# Fitting an antibody to an Hsp90 activator homolog

The surface this antibody covers spans strands, loops and one face of a helix, with many aspartates and glutamates around two tryptophans. It belongs to the Activator of Hsp90 ATPase homolog 1-like protein from Bacteroidota. All structures and outcomes here come from computation, with nothing measured in the laboratory.

Target: MERVKFTSEFICRASPNIVYQFLTDPACLTRWFCDEVDINDQTYTFVWEGSAEIAELIEDKEGVMVRFAWEDADDDDEYLEFSITKSPVTGETIVYVTDFADDDEVDDQRALWESQLQRMKAKMGG

Starting antibody Fv: VH: QVQLVQSGAEVKKPGASVKVSCKAFGYTFILRSIHWVRQAPGQGLEWVGWISPNSGKTNYAQKFQGRVTMTRDTSISTAYMELSRLRSDDTAVYYCARAGLRPKMMGIWGQGTMVTVSS VL: DIQMTQSPSSVSASVGDRVTIACRASESISKALNWYQQRPGKAPQLLIYAASRLFSGVPSRFSGSGSGTDFTLTINSLQPEDFATYYCQQTYSKSWTFGGGTKLEIK

Structure prediction before any mutation:
């Protein structure tokens, strides 16, 4: 009903450049994010369990941030964003995932991202 | 290999309750919502509601509010729908279906459970 | 609840025909509309989601269009396996609703 923007935080040991590679490289994306991906120019076609979802890579800052706009988004202002920084305290990499969901689905979407980013972390060695 | 397997047919008297199960295979159960849809003989599809297996949060169609309860047991990857104070017009096939990863849709369906309510 | 009205309620057609099924929402639902096919005695199967996106494995002879309140499902060059009942469904509100169905019969 009401669309809510939310951000989740994930910590990993991989460098920002490795994380960036896992967010953009088709060989890496299929290890954690999707079953298949095809990239044509800025258009990403992700496949999950037989369903194809198309996104445009609308912002791309190497090692820092990537932002996708879903083709089927109800609101052109919605996006999926990954931003990458280092903790000033521990030196570990922090990945922020910003997404949008219906107000009664935010917790479930956070759980999905927790699961997906743990898979990514495992594939990157921690 | 993603599959939803439902419990067997039920015959009930008016006023009783029925609990239909939906066991999930081939994916991480807590990550996808389970919807329930029913279809009376010769009639169209009717959405009953959904449950989040992660949180246990539910949302029911207004028509069923107060009579339906959806639950789940995450240890056995099973969702349940219980309908109480049964009437003859509750006779239907009850389907469970799994939401997709991204857009709102029901791409994976159970085989259906016939519930017959007769005196 | 958002009411979904399908027309026609039934249609007779021959193999090879082009068929168009309409679905109208009682208020704007943007592109939040799905189409399902149901063969007798079987569970529904998703055909189209987000008004126009083909689900995996669905033949390209199926297409969906529309936005707002008026939507269509088009089947180009009917095949014998396409004789079934078709349902639209809105997902815009928290209370999902189906259209009444359109039965496609062989002429």
């Amino acid at each position: 009903m009401e669309r809510v923007k939310f951000t989740s935080e994930f910590i990993c040991r991989a460098s920002p450049n490795i994380v960036y590679q896992f967010l953009t490289d088709p060989a890496c994306l299929t290890r954690w994010f999707c079953d298949e991906v095809d990239i044509n120019d800025q258009t990403y076609t992700f496949v999950w369990e037989g369903s194809a979802e198309i996104a445009e890579l609308i912002e791309d800052k190497e090692g820092v941030m990537v932002r996708f706009a879903w083709e089927d988004a109800d609101d052109d202002d919605e996006y999926l964003e990954f931003s990458i920084t280092k903790s000033p305290v521990t030196g570990e990499t922090i990945v922020y995932v910003t997404d949008f969901a219906d107000d009664d689905e935010v917790d479930d979407q956070r759980a999905l991202w927790e699961s997906q980013l743990q898979r990514m972390k495992a594939k990157m060695g921690g | 290999q993603v599959q939803l397997v439902q419990s067997g047919a039920e015959v009930k008297k008016p006023g009783a309750s029925v609990k239909v199960s939906c066991k999930a295979f081939g994916y991480t159960f807590i990550l996808r919502s389970i919807h329930w849809v029913r279809q009376a003989p010769g009639q169209g599809l009717e959405w009953v509601g959904w449950i989040s297996p992660n949180s246990g949060k539910t949302n029911y169609a207004q028509k069923f509010q107060g009579r339906v309860t959806m639950t789940r047991d995450t240890s056995i990857s099973t969702a349940y729908m219980e309908l109480s104070r049964l009437r003859s017009d509750d006779t239907a096939v009850y389907y469970c279906a799994r939401a997709g990863l991204r857009p709102k849709m029901m791409g994976i369906w159970g085989q259906g459970t016939m519930v017959t309510v007769s005196s | 609840d958002i009411q979904m009205t399908q027309s026609p309620s039934s249609v007779s057609a021959s193999v090879g025909d082009r068929v168009t099924i309409a679905c109208r929402a009682s208020e704007s639902i943007s592109k939040a509309l799905n189409w399902y096919q149901q063969r007798p005695g079987k569970a529904p199967q998703l055909l189209i989601y987000a008004a126009s996106r083909l689900f995996s494995g669905v033949p390209s002879r199926f297409s969906g269009s529309g936005s707002g309140t008026d939507f269509t499902l088009t089947i180009n060059s009917l095949q014998p396996e396409d004789f079934a009942t078709y349902y639209c469904q809105q997902t815009y509100s928290k209370s999902w609703t189906f259209g009444g169905g359109t039965k496609l019969e062989i002429k």

Numbering is sequential along each chain. Antibody residues are marked heavy or light, and all others belong to the target. Each trial mutates the incumbent, the best design so far.

## Trial 1

Problem: Heavy Arg98 forms a salt bridge with Glu49. Heavy Arg102 pairs with Asp72 and lies against Trp70 and Glu53, which heavy Pro103 also touches. What does heavy R98W/R102G/P103I do?

Solution: Computed binding goes down sharply, and no reliable pose emerges. Losing two salt bridges is a likely cause, though the mutations cannot be judged separately.

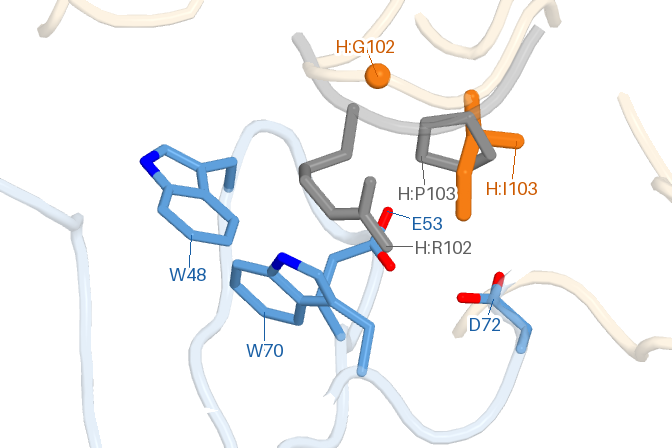
Heavy R102G/P103I, with old side chains gray, new ones orange, and target Trp48, Glu53, Trp70 and Asp72 blue. The close-ups each come from a single predicted structure, whose polar contacts are dashed; the description keeps to bonds found in a majority of the models.

## Trial 2

Problem: Heavy Leu31 touches Ser115, and light Ser56 meets Gly50. Light Arg53 pairs with Glu71, touches Ile54 and hydrogen-bonds to the Ala52 backbone. How does heavy L31T with light R53W/S56Y fare?

Solution: It comes out behind in the prediction. Its placement is uncertain, but tryptophan's inability to form the Glu71 salt bridge may contribute.

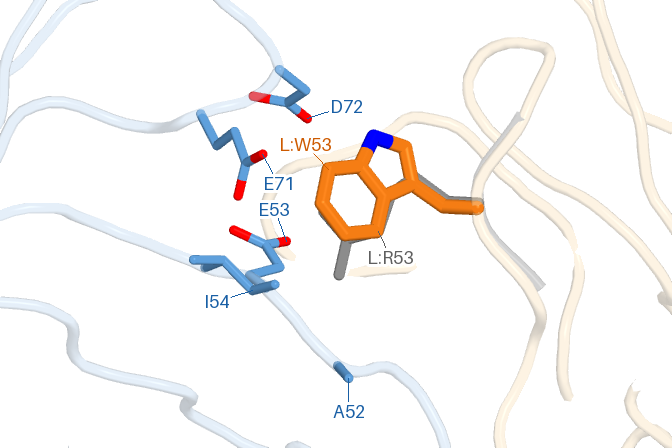
Light R53W near target Ala52, Ile54 and Glu71.

## Trial 3

Problem: Light Ser56 rests against Gly50, their backbones sharing a hydrogen bond. Does light S56V matter?

Solution: Computed binding is about the same, so the incumbent stays. Valine keeps both contacts, probably because a bond between backbones needs no serine hydroxyl.

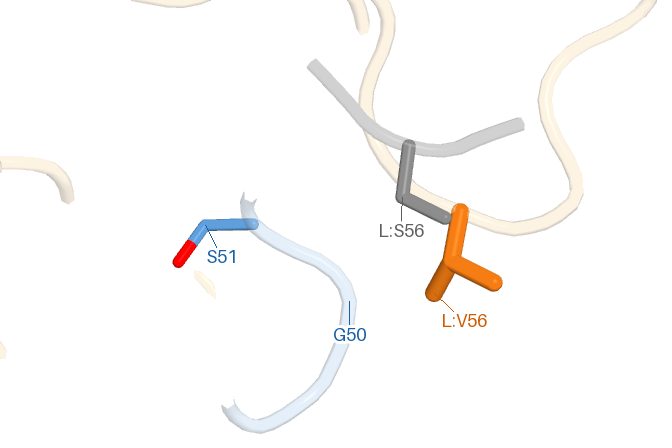
Light S56V beside target Gly50 and Ser51.

## Trial 4

Problem: Light Ser30, in CDR-L1, only grazes Asp74. What follows from light S30G?

Solution: The prediction is essentially level, and the mutation is not kept. Glycine makes no lasting contact, suggesting that the serine contributes little.

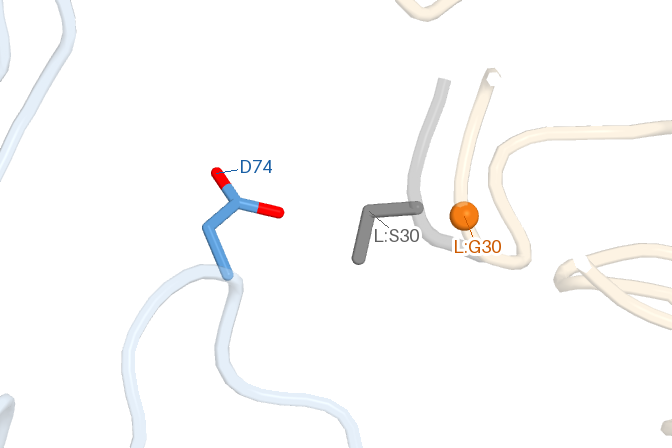
Light S30G near target Asp74.

## Trial 5

Problem: Heavy Pro103 touches Glu53, and heavy Lys104 pairs with Asp102 and Glu105. Light Lys94 pairs with Asp103 and contacts Met1 and Asp104. What about heavy P103H/K104N with light K94Y?

Solution: The variant is predicted to bind far more weakly and has no dependable pose. Removing two positive charges from this acidic cluster plausibly hurts, as might losing proline's stiffness.

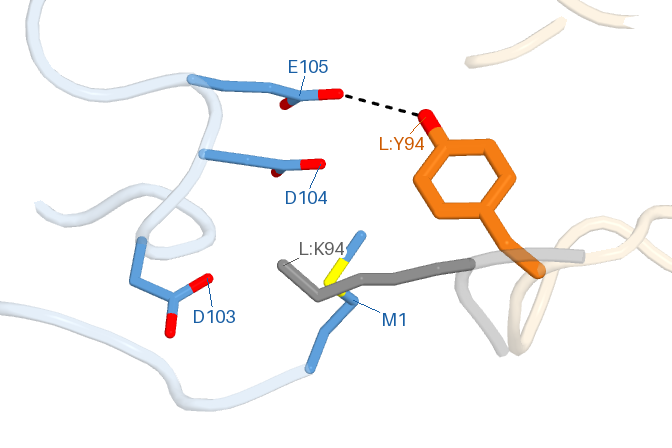
Light K94Y with target Met1, Asp103, Asp104 and Glu105.

## Trial 6

Problem: Heavy Arg102 and light Arg53 pair with Asp72 and Glu71 respectively, while light Phe55 leans on Ser51. How does heavy R102T with light R53L/F55L compare?

Solution: It falls far behind in the prediction. The new contacts are unresolved, but two neighbouring carboxylates presumably lose their partners.

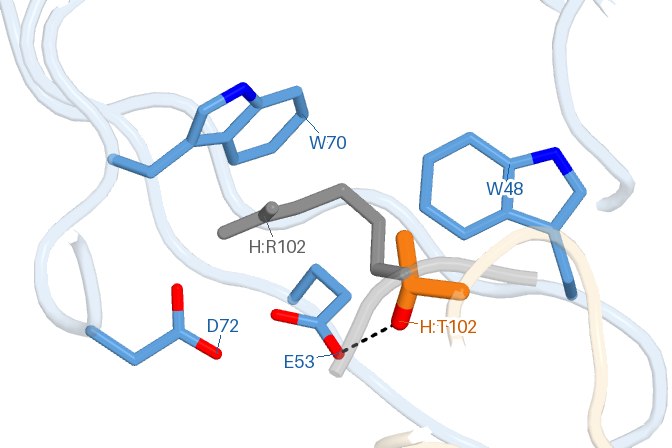
Heavy R102T among target Trp48, Glu53, Trp70 and Asp72.

## Trial 7

Problem: Heavy Asn54, in CDR-H2, hydrogen-bonds to Asp108 on the helix. What is the effect of heavy N54M?

Solution: This mutation is predicted to diminish binding greatly, leaving the pose unsettled. Methionine's side chain cannot donate a hydrogen bond, so Asp108 probably needs a polar partner here.

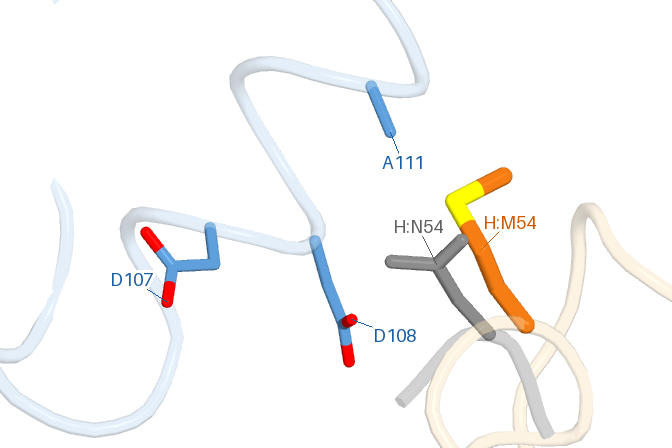
Heavy N54M near target Asp107, Asp108 and Ala111.

## Trial 8

Problem: Heavy Ser52 also hydrogen-bonds to Asp108. What happens when heavy S52R brings a positive charge?

Solution: Computed binding goes down. Arginine forms salt bridges with Glu105 and Asp108, but heavy Leu31 leaves Ser115, light Arg53 loses its Ala52 bond, and light Lys94 loses its Asp103 bridge. Accommodating the long side chain may shift the whole antibody.

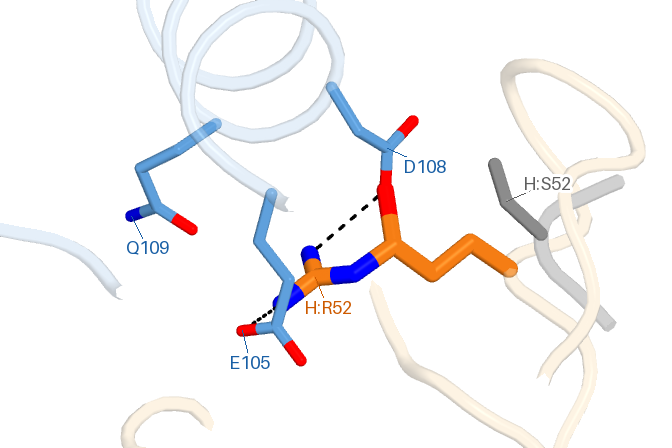
Heavy S52R with target Glu105, Asp108 and Gln109.

## Trial 9

Problem: Heavy Ser52 bonds to Asp108, light Arg53 engages Ala52, Ile54 and Glu71, and light Phe55 touches Ser51. Where does heavy S52G with light R53G/F55R land?

Solution: It is predicted to bind more weakly. Heavy Gly52 merely brushes Asp108, light Gly53 has no stable contact, and light Arg55 skims Glu49 and Gly50. Heavy Leu101 also leaves Trp48. New hydrogen bonds from heavy Asn54 and heavy Ser55 to Asp108 apparently cannot compensate.

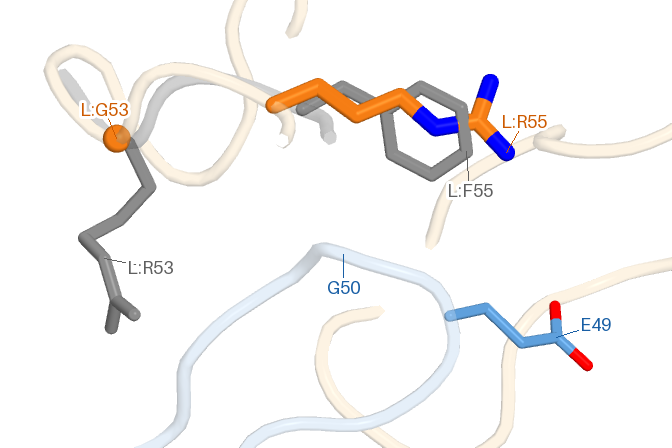
Light R53G/F55R near target Glu49 and Gly50, with the old binder laid onto the new pose.

## Trial 10

Problem: Heavy S52N replaces the hydroxyl that bonds to Asp108 with an amide. How does the prediction respond?

Solution: Computed binding drops steeply, without a trustworthy pose. The site seems to favor serine's particular geometry. Size alone is no explanation, since the larger arginine costs less.

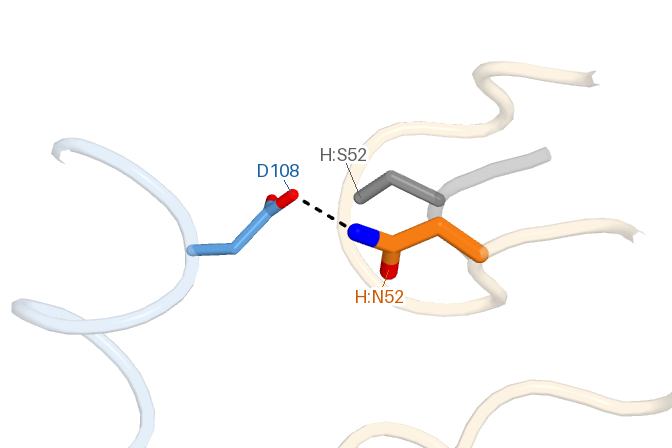
Heavy S52N beside target Asp108.

## Trial 11

Problem: Heavy Arg102 pairs with Asp72, light Arg53 pairs with Glu71, and heavy Met105 lightly touches Ser51. What comes of heavy R102I/M105G with light R53L?

Solution: The combination is predicted to bind much more weakly and cannot be placed reliably. As in trial 6, both arginines are gone, which suggests their charges matter without isolating either.

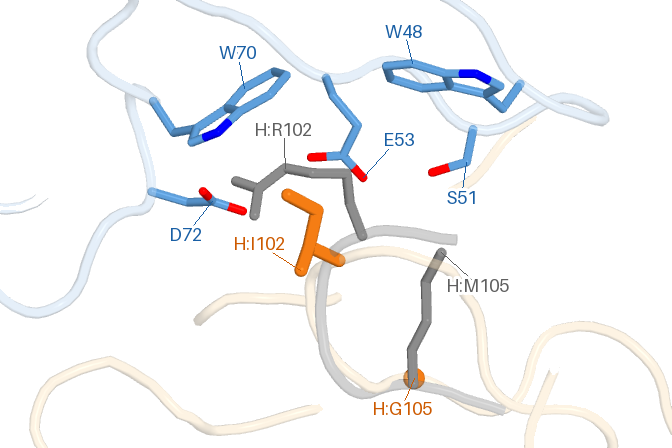
Heavy R102I/M105G near target Ser51, Glu53, Trp70 and Asp72, with the variant laid onto the earlier pose.

## Trial 12

Problem: Heavy Gly100, in CDR-H3, has no persistent target contact. What does heavy G100R change?

Solution: Computed binding goes up, and the variant becomes the incumbent. Arginine lies against Trp48 and pairs with Glu49, probably suiting both the aromatic ring and the acid. This seemingly outweighs nearby losses: heavy Leu101 trades Trp48 and Leu112 for Glu105, while heavy Arg102 loses its Asp72 bridge and approaches the like-charged Arg3.

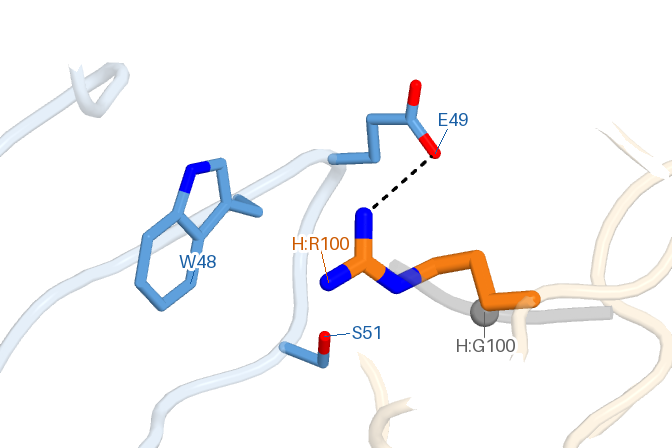
Heavy G100R with target Trp48, Glu49 and Ser51.

## Trial 13

Problem: Light Ala32, in CDR-L1, does not consistently reach the target. With heavy G100R in place, how does light A32K fare?

Solution: It is predicted to boost binding and is carried forward. Lysine forms a salt bridge with Asp74, likely because it has the length and charge that alanine lacks.

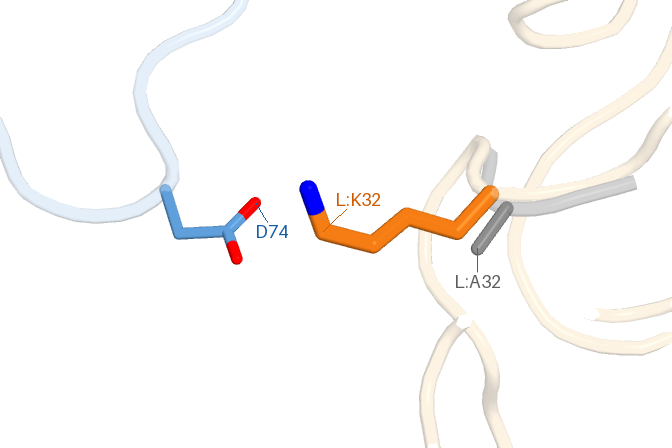
Light A32K beside target Asp74.

## Trial 14

Problem: In the incumbent, heavy Arg32 pairs with Glu49, heavy Met105 rests on Ser51, and heavy Gly107 makes no regular contact. What does heavy R32Y/M105Q/G107A do?

Solution: It comes out ahead in the prediction, and all three mutations are kept. Heavy Gln105 hydrogen-bonds to Ser51, and heavy Leu101 gains contact with Asp108 and Gln109. Neither heavy Tyr32 nor heavy Ala107 steadily touches the target. The lost bridge may be affordable because heavy Arg98 and heavy Arg100 still engage Glu49, but no single mutation can claim the gain.

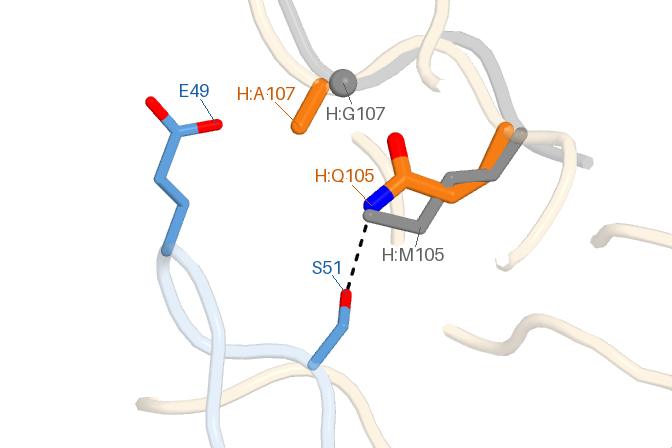
Heavy M105Q/G107A near target Glu49 and Ser51.

## What the target favors

The best design carries heavy R32Y/G100R/M105Q/G107A and light A32K. It has a confidently modelled interface and is predicted to bind far more tightly than the start.

Final design: VH: QVQLVQSGAEVKKPGASVKVSCKAFGYTFILYSIHWVRQAPGQGLEWVGWISPNSGKTNYAQKFQGRVTMTRDTSISTAYMELSRLRSDDTAVYYCARARLRPKQMAIWGQGTMVTVSS VL: DIQMTQSPSSVSASVGDRVTIACRASESISKKLNWYQQRPGKAPQLLIYAASRLFSGVPSRFSGSGSGTDFTLTINSLQPEDFATYYCQQTYSKSWTFGGGTKLEIK

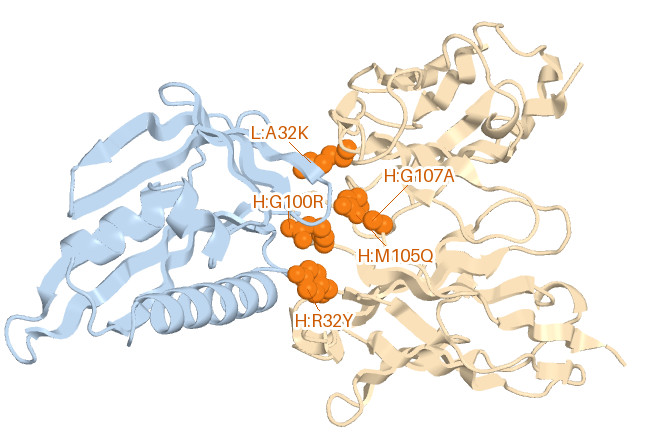
The final complex, with the target pale blue, the binder pale orange and mutated side chains as orange spheres.

The predictions favor positive side chains within reach of the target's acids: heavy Arg98 and heavy Arg100 at Glu49, heavy Arg102 at Asp72 (paired again in the final design), heavy Lys104 at Asp102 and Glu105, light Lys32 at Asp74, light Arg53 at Glu71, and light Lys94 at Asp104. Of these, only heavy Arg100 and light Lys32 are tested individually.

At Asp108 they favor the small, neutral hydrogen-bond donors heavy Ser52 and heavy Asn54. Polar heavy Gln105 appears to suit Ser51, while light Ser30 tolerates glycine and light Ser56 tolerates valine. They argue against removing several salt bridges together or replacing either donor at Asp108, even with a positive charge.